Our target is a bacterial universal stress protein: MKILLAVDGSPCSKLAIDSIATRAWPTETLFKVITVLEPFHPELAGWHSGYVPLAIEAQQERLDEATTLVEETAERLWQCLKAEEKQLTADSKPVAIEVLEGNVKERIVECAREWHADMIVMGSHGRQGIEKLFLGSVSQAVLTEAPCSVEIVKRNSEK

Our starting design is an 80-residue minibinder: GIFDEGELDTIRKNKDGELFLILINYKTNEVKAHPIKYNEDDGGYDYDEDNFYLMEVSKKDLYKHLHAVIEEVIEKLKAQ

This is the structural model for those sequences.
Amino acid sequence: MKILLAVDGSPCSKLAIDSIATRAWPTETLFKVITVLEPFHPELAGWHSGYVPLAIEAQQERLDEATTLVEETAERLWQCLKAEEKQLTADSKPVAIEVLEGNVKERIVECAREWHADMIVMGSHGRQGIEKLFLGSVSQAVLTEAPCSVEIVKRNSEK
Amino acid sequence: GIFDEGELDTIRKNKDGELFLILINYKTNEVKAHPIKYNEDDGGYDYDEDNFYLMEVSKKDLYKHLHAVIEEVIEKLKAQ
């Protein structure tokens, strides 16, 4: 079974990872943790061409943060899976990572298709969050467009 | 982790494109499923509160086998 996990560091995405990490999965289950980095356009943000060195540094910091996010998420997930399975040391890492660039919803759906994911798992809302029975624009688009099963995880805000 | 929380909500799309709201109660060891549908008028998801299936499961199944529990509650909902 192949599980694609799309993360952005939000509370909902962390909850999605914790929910997956506590489960017993079929023996040959593979996980892939991804995040999508949207293109940075300094000219659209009001930056003049004279700020190109600052724009390059800002883009590198965004890439470093995205890389740290997927690496830390995958490590946490792997540690939880190992503890639950109580099995021998695995020869291969069953949790892959990737940082993608571009339109968030498009990259998630494309990755699921190309990797042949059986399920996409993600939080209901990104960093801005929206309340009960409404989804963020990314998660709603993934529900509509995904070629596989989808699980959207949220916490009941009323409890 | 989530063992300390009372409830977890999840929205599931199955392979056939059908949508469900899954309500997981860790205090009562109950899983409840509703069919849901996107409402274009308000951008949310609608469901009938009286149209559901409720399953009681063991604590072990709820924590360790939640994927299988979700599949079963959806199957039971569709069969009623």

The site centers on a target strand running from Ser149 to Lys154, flanked by helices and loops. The binder's first strand pairs with it backbone to backbone, while the binder's helix reaches target Arg23, Ala24 and Glu84. Every structure and binding effect we discuss is computed, not measured.

## Candidate 1: I2L/L8Y

Here's the takeaway for I2L/L8Y: predicted binding deteriorates. Binder Ile2, in a loop, rests on target Asp18, and Leu8, in the first strand, on target Leu15. With both replaced, the binder has no reliable placement, so we cannot tell which swap is responsible.

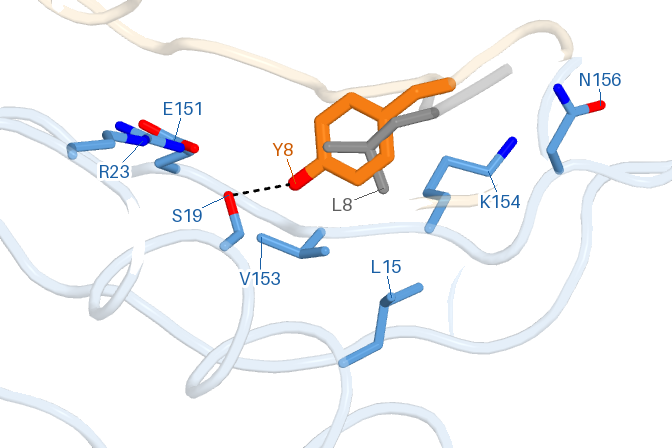
L8Y near target Leu15, Ser19 and Val153, with the old side chain gray, the new one orange and target residues blue. Throughout, dashed lines are the polar contacts of just the one model drawn; a bond that most other predictions lack is treated as absent in the text.

## Candidate 2: E5L/L66P

Once E5L/L66P is made, the modeled interaction is undermined. Leucine cannot keep the salt bridge from binder loop residue Glu5 to target Arg155. Proline may distort the helix where binder Leu66 meets target Arg23, though the new pose is too uncertain to check.

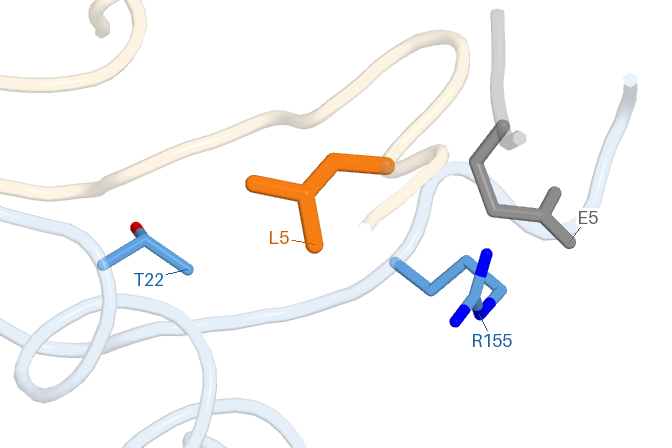
E5L, laid onto the earlier pose, with target Thr22 and Arg155.

## Candidate 3: N14H/L66D

N14H/L66D shifts predicted binding unfavorably. Binder Asn14, in the first strand, only grazes target Ser149. At binder position 66, aspartate might seem a natural partner for target Arg23, but it sacrifices leucine's nonpolar surface and suits helices less well. No dependable complex emerges.

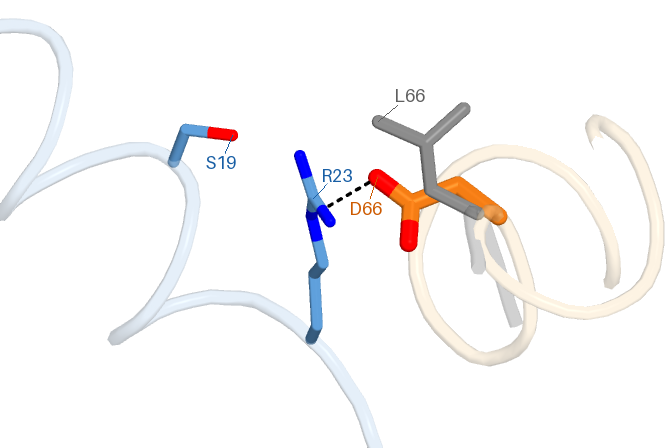
L66D with target Ser19 and Arg23.

## Candidate 4: K13I/I70H

For K13I/I70H, the prediction is weaker binding. Binder Lys13 lies against target Leu143 and Val150 and hydrogen bonds to the backbone of Leu143 and Ala146, which isoleucine's side chain cannot do. Binder Ile70, in the helix, has no lasting target contact, so I suspect position 13, although the pose is unresolved.

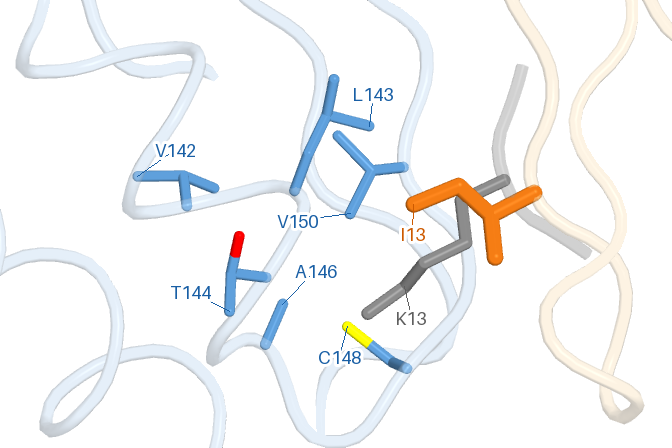
K13I, laid onto the earlier pose, with target Leu143, Ala146 and Val150.

## Candidate 5: K64M/I70L

With K64M/I70L in place, the computed interaction weakens. Lys64, in the binder's helix, forms a salt bridge with target Glu84. Methionine is similarly slender but uncharged, a plausible cost. Position 70 changes too, however, and we have no trustworthy pose to inspect.

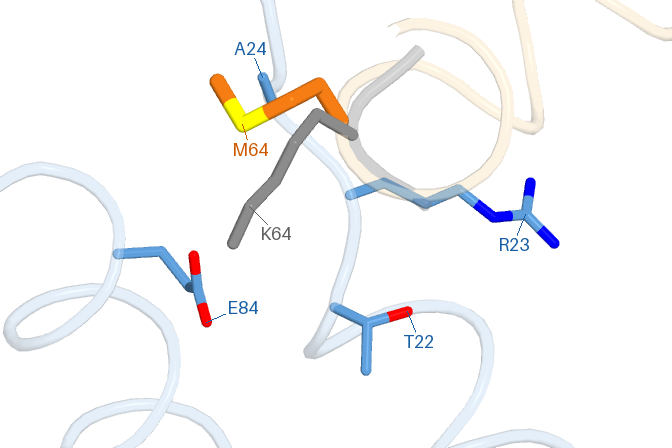
K64M, laid onto the earlier pose, with target Ala24 and Glu84.

## Candidate 6: E5I/L66P

E5I/L66P moves expected binding in the wrong direction. Again the binder gives up the charge facing target Arg155 and takes a proline into its helix, and again its placement is uncertain. Because this repeats L66P, we learn little about position 5 alone.

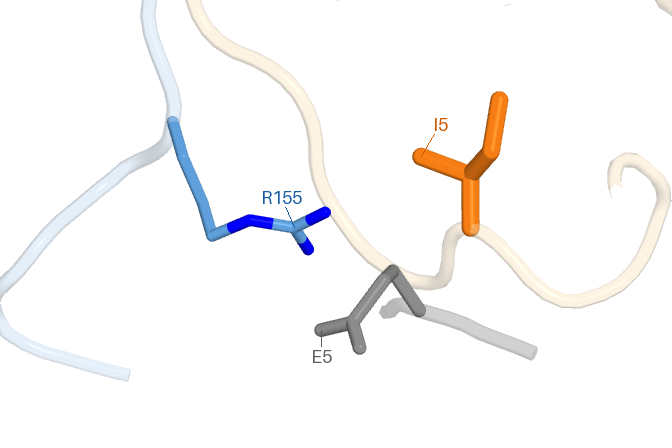
E5I, laid onto the earlier pose, with target Arg155.

## Candidate 7: E5R/K15Q

The takeaway for E5R/K15Q is that predicted binding holds about steady. Binder Arg5 loses the bridge to target Arg155 and finds no regular partner. In a binder loop, Gln15 makes a backbone hydrogen bond to target Ser149, which Lys15 only brushed. Perhaps the bridge is dispensable, or the changes offset each other. We keep the starting design.

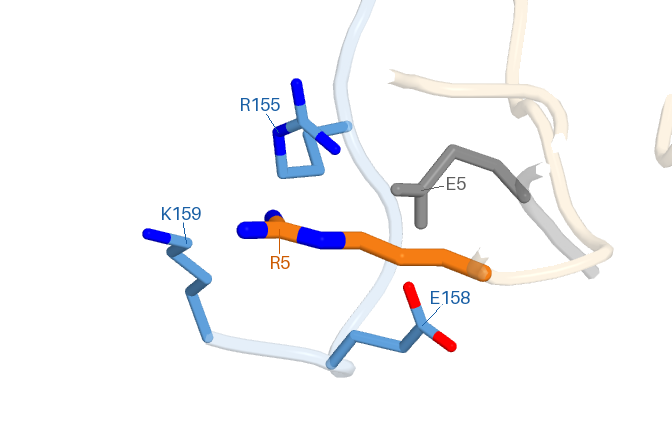
E5R with target Arg155, Glu158 and Lys159.

## Candidate 8: K15F/Y63D

Once we make K15F/Y63D, the modeled interaction suffers. Binder Lys15 sits lightly against target Ser149, and Tyr63, in the helix, just reaches target Thr22 and Arg23. The candidate cannot be placed with confidence, and such faint starting contacts don't explain why.

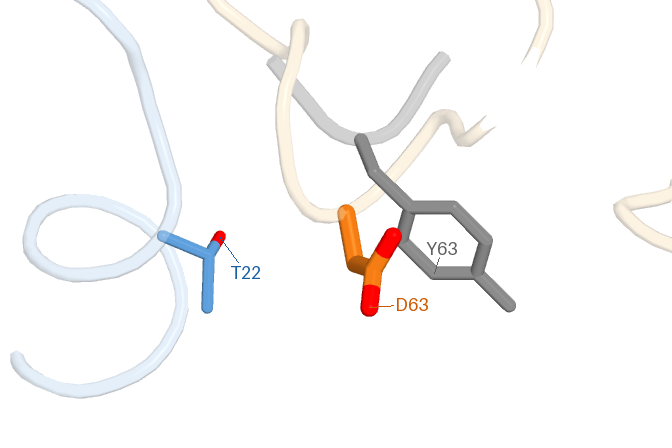
Y63D, laid onto the earlier pose, with target Thr22.

## Candidate 9: D9N/K13E

D9N/K13E lowers predicted binding. Binder Asp9 pairs its backbone with target Lys154, which asparagine could also do, though without the complementary charge. Glutamate at binder position 13 cannot donate lysine's side-chain hydrogen bonds to target backbone carbonyls. Either loss could matter, and no clear pose helps us choose.

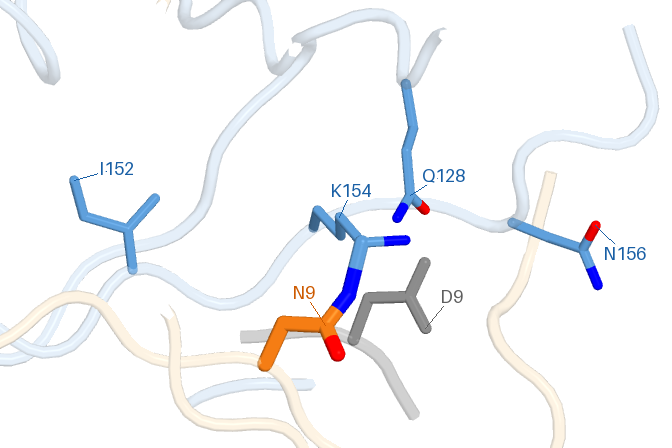
D9N with target Gln128, Lys154 and Asn156.

## Candidate 10: L8I/R12L

With L8I/R12L, expected binding declines. Both swaps lie in the binder's pairing strand, where Leu8 contacts target Leu15 and Arg12 contacts target Met119. Isoleucine branches closer to the backbone than leucine, and leucine is shorter than arginine. Fit may suffer, but the complex is too poorly defined to say.

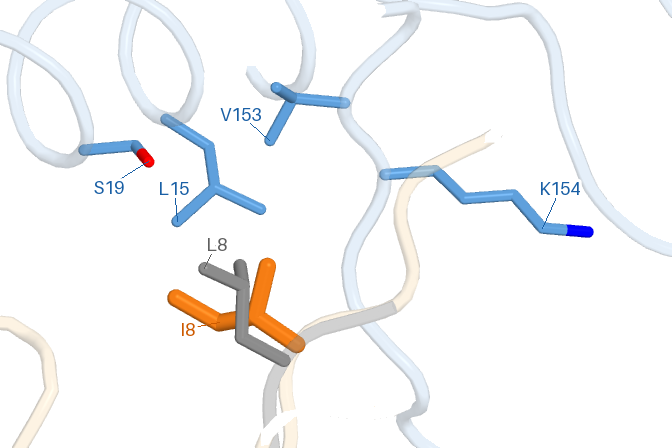
L8I with target Leu15, Ser19 and Val153.

## Candidate 11: Y38K/L66D

After Y38K/L66D, the computed interaction is weaker. Binder Tyr38, in the fourth strand, leans on target Gln140, and Leu66 on target Arg23. Both trade packing surface for charge, and no convincing pose remains. Our best design so far is still the starting one.

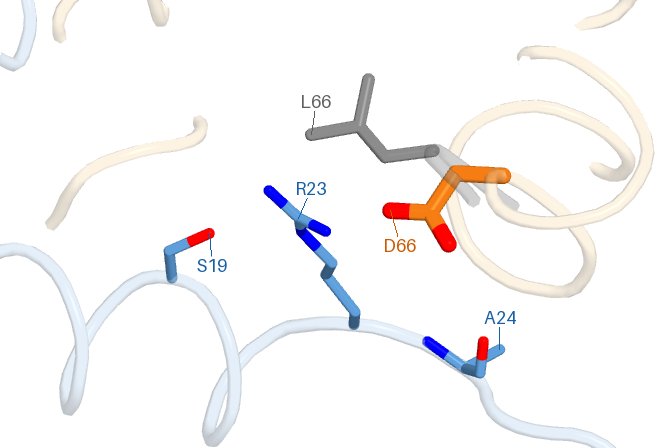
L66D with target Ser19, Arg23 and Ala24.

## Candidate 12: G44S/K64R

G44S/K64R shifts predicted binding strongly in our favor. In the binder's fifth strand, Gly44 hardly reached target Leu133 and Phe134. Serine now nestles against Lys132 and Phe134 and hydrogen bonds to Lys132.

Binder Arg64 keeps the Glu84 salt bridge and the backbone bond to Ala24, packs against both, and adds a hydrogen bond to target Thr22's backbone. Elsewhere, binder Asp9 bonds to target Gln128, and Ile11 gains packing on Leu133 and Ile152. We cannot divide the credit, and both swaps go forward.

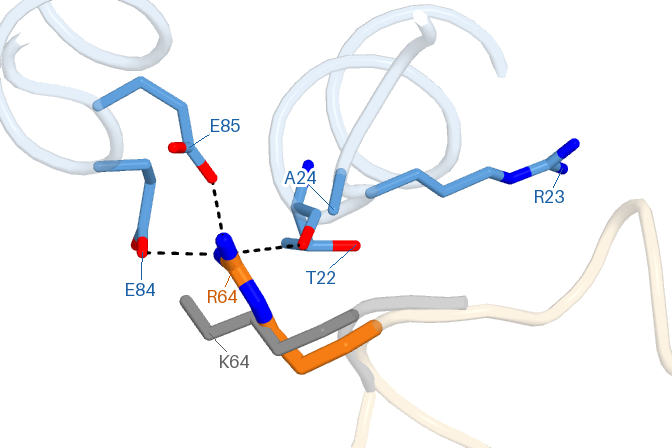
K64R with target Thr22, Ala24 and Glu84.

## Candidate 13: Y38L/R64K

Here's the takeaway for Y38L/R64K: predicted binding improves. Binder Leu38 still contacts target Gln140, so that contact needs no aromatic ring. The restored Lys64 keeps its bonds to Glu84 and Ala24 but gives up arginine's extras, and the recent Asp9 and Ile11 gains disappear.

Meanwhile, new backbone hydrogen bonds link binder Glu7, Glu40 and Gly43 to target Asn156, Gln140 and Leu135, respectively, and may outweigh those losses. The best design so far now carries Y38L/G44S.

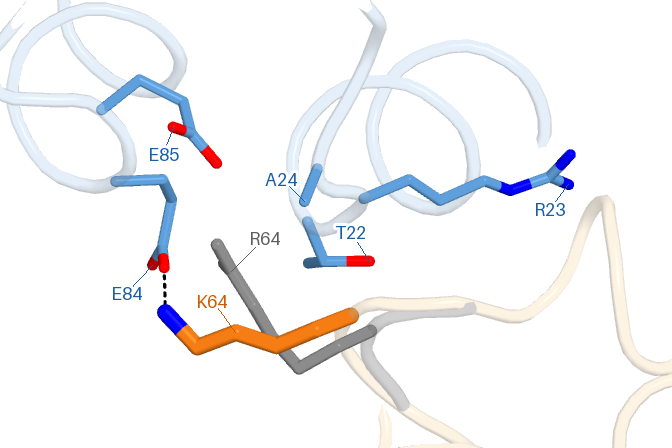
R64K with target Thr22, Ala24 and Glu84.

## Candidate 14: L8Y/K64R

Once L8Y/K64R is made, the modeled interaction is severely undermined. Binder Leu8 was packed against target Leu15 and Val153. Tyrosine keeps Val153 and hydrogen bonds to Ser19, but loses Leu15. Binder Arg64 merely reproduces lysine's contacts. Losing Leu15 may contribute, yet these small changes don't explain so large a drop.

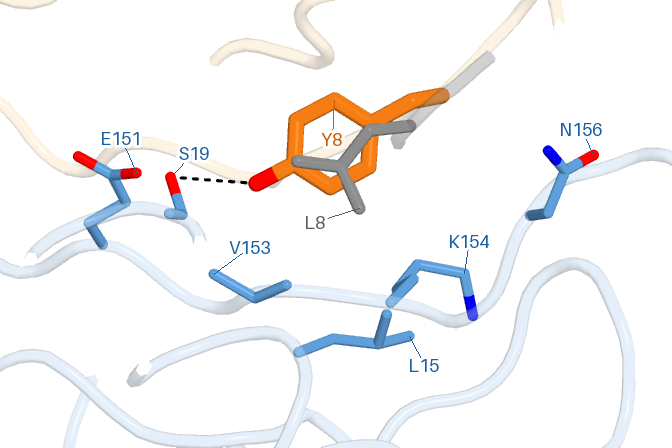
L8Y with target Leu15, Ser19 and Val153.

## Candidate 15: T10V/R12W

T10V/R12W, placed in the best design so far, shifts predicted binding favorably. Binder Thr10 and Arg12 both lay against target Glu151. Their replacements do too, and tryptophan also covers target Met119. Valine suits a strand, and a broad ring suits methionine's nonpolar surface, so either may help.

Binder Ile11 regains target Ile152, Glu7 trades its backbone bond to Asn156 for a side-chain one, and His67 leaves target Trp25. We keep both swaps.

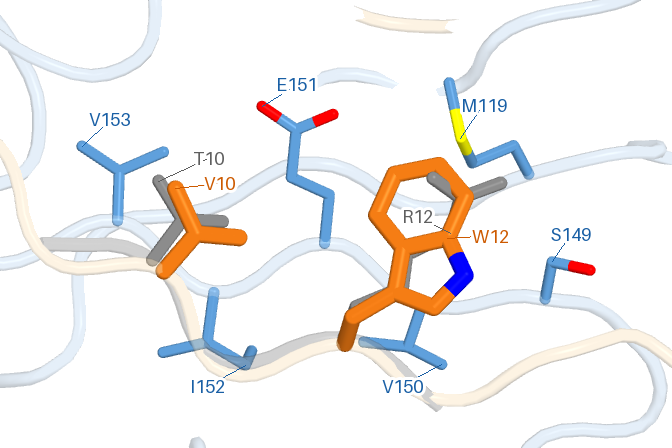
T10V/R12W with target Met119, Glu151 and Val153.

## Candidate 16: E7N/L8Y

For E7N/L8Y, expected binding improves. Binder Asn7 stays against target Asn156 without glutamate's hydrogen bond. This time Tyr8 retains both Leu15 and Val153, adds packing on Ser19, and hydrogen bonds to target Ser19, Arg23 and Glu151. Binder Ile11 and Tyr45 also gain contact with target Lys154.

Tyrosine's ring and hydroxyl seem suited to this mixed surface, but its two earlier appearances accompanied weaker predicted binding, so its value probably depends on context. Both swaps are carried forward.

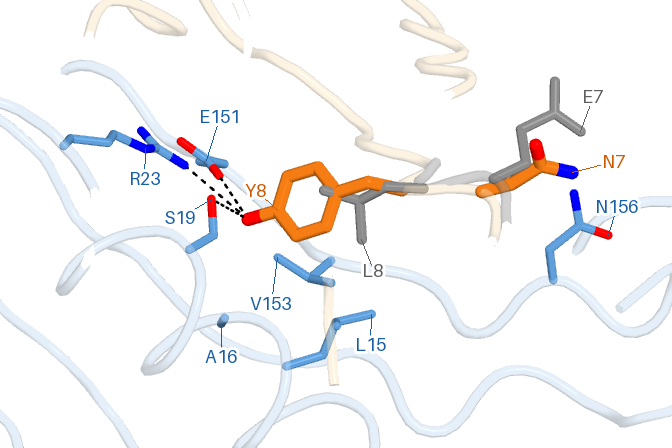
E7N/L8Y with target Leu15, Ser19, Arg23, Glu151 and Asn156.

## Candidate 17: K13F/K64I

With K13F/K64I, the computed interaction is badly weakened. Binder Phe13 loses lysine's contacts with target Leu143, Ala146 and Val150, touching Glu151 instead. Binder Ile64 keeps the backbone bond to Ala24 but loses the Glu84 salt bridge and a bond to Thr22.

The pose shifts. Binder Ile2 and Tyr8 leave target Leu15, and new contacts with Leu133, Asn156 and Glu158 apparently cannot compensate. The lysines may hold the binder in register, though we cannot separate their roles.

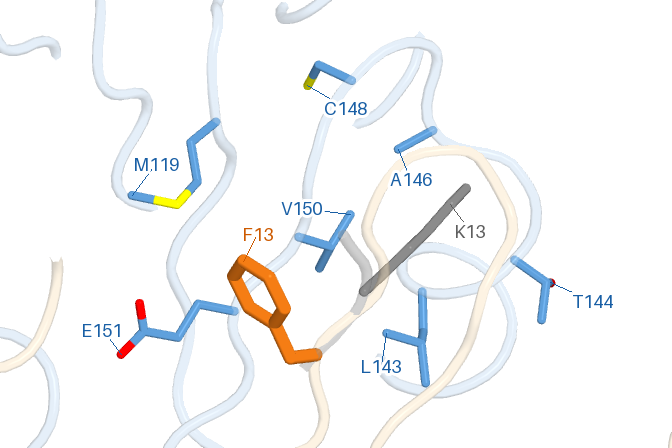
K13F with target Leu143, Ala146, Val150 and Glu151.

## What this target wants

Our best design overall is candidate 16: GIFDEGNYDVIWKNKDGELFLILINYKTNEVKAHPIKLNEDDGSYDYDEDNFYLMEVSKKDLYKHLHAVIEEVIEKLKAQ

It carries E7N/L8Y/T10V/R12W/Y38L/G44S, has a confidently modeled interface, and is predicted to bind far better than the starting design.

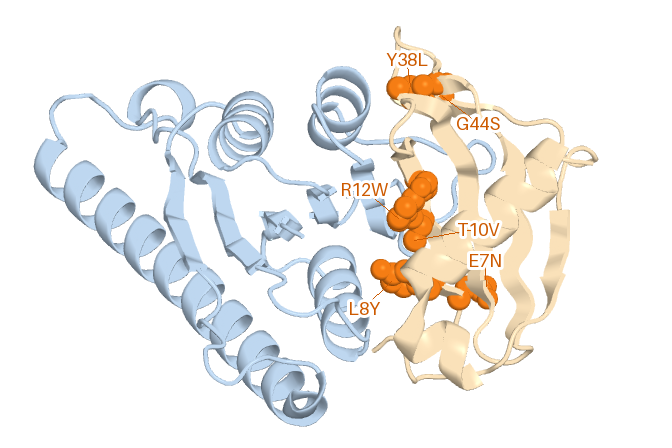
The final complex, with the target pale blue, the binder pale orange and side chains that differ from the start as orange spheres.

The predictions favor a binder strand whose positions 9, 11 and 13 pair with the backbone of target Lys154, Ile152 and Val150. Along it, they favor nonpolar side chains at 10 and 11 and tryptophan at 12, over target Met119. Tyrosine at 8 fits the final context, alongside Asn7, where it keeps Leu15 and reaches polar neighbors.

Around that strand, the favored binder has leucine at 38 against target Gln140, and serine at 44 and tyrosine at 45 along the target loop from Leu133 to Leu135. It keeps Lys13 for the backbone carbonyls of Leu143 and Ala146, a positive charge at 64 for Glu84, and Leu66 against Arg23.

The predictions argue against replacing Lys13 with nonpolar or acidic residues, removing the charge at 64, or putting proline or aspartate at 66. Since every swap came paired with another, these preferences remain inferences from combinations.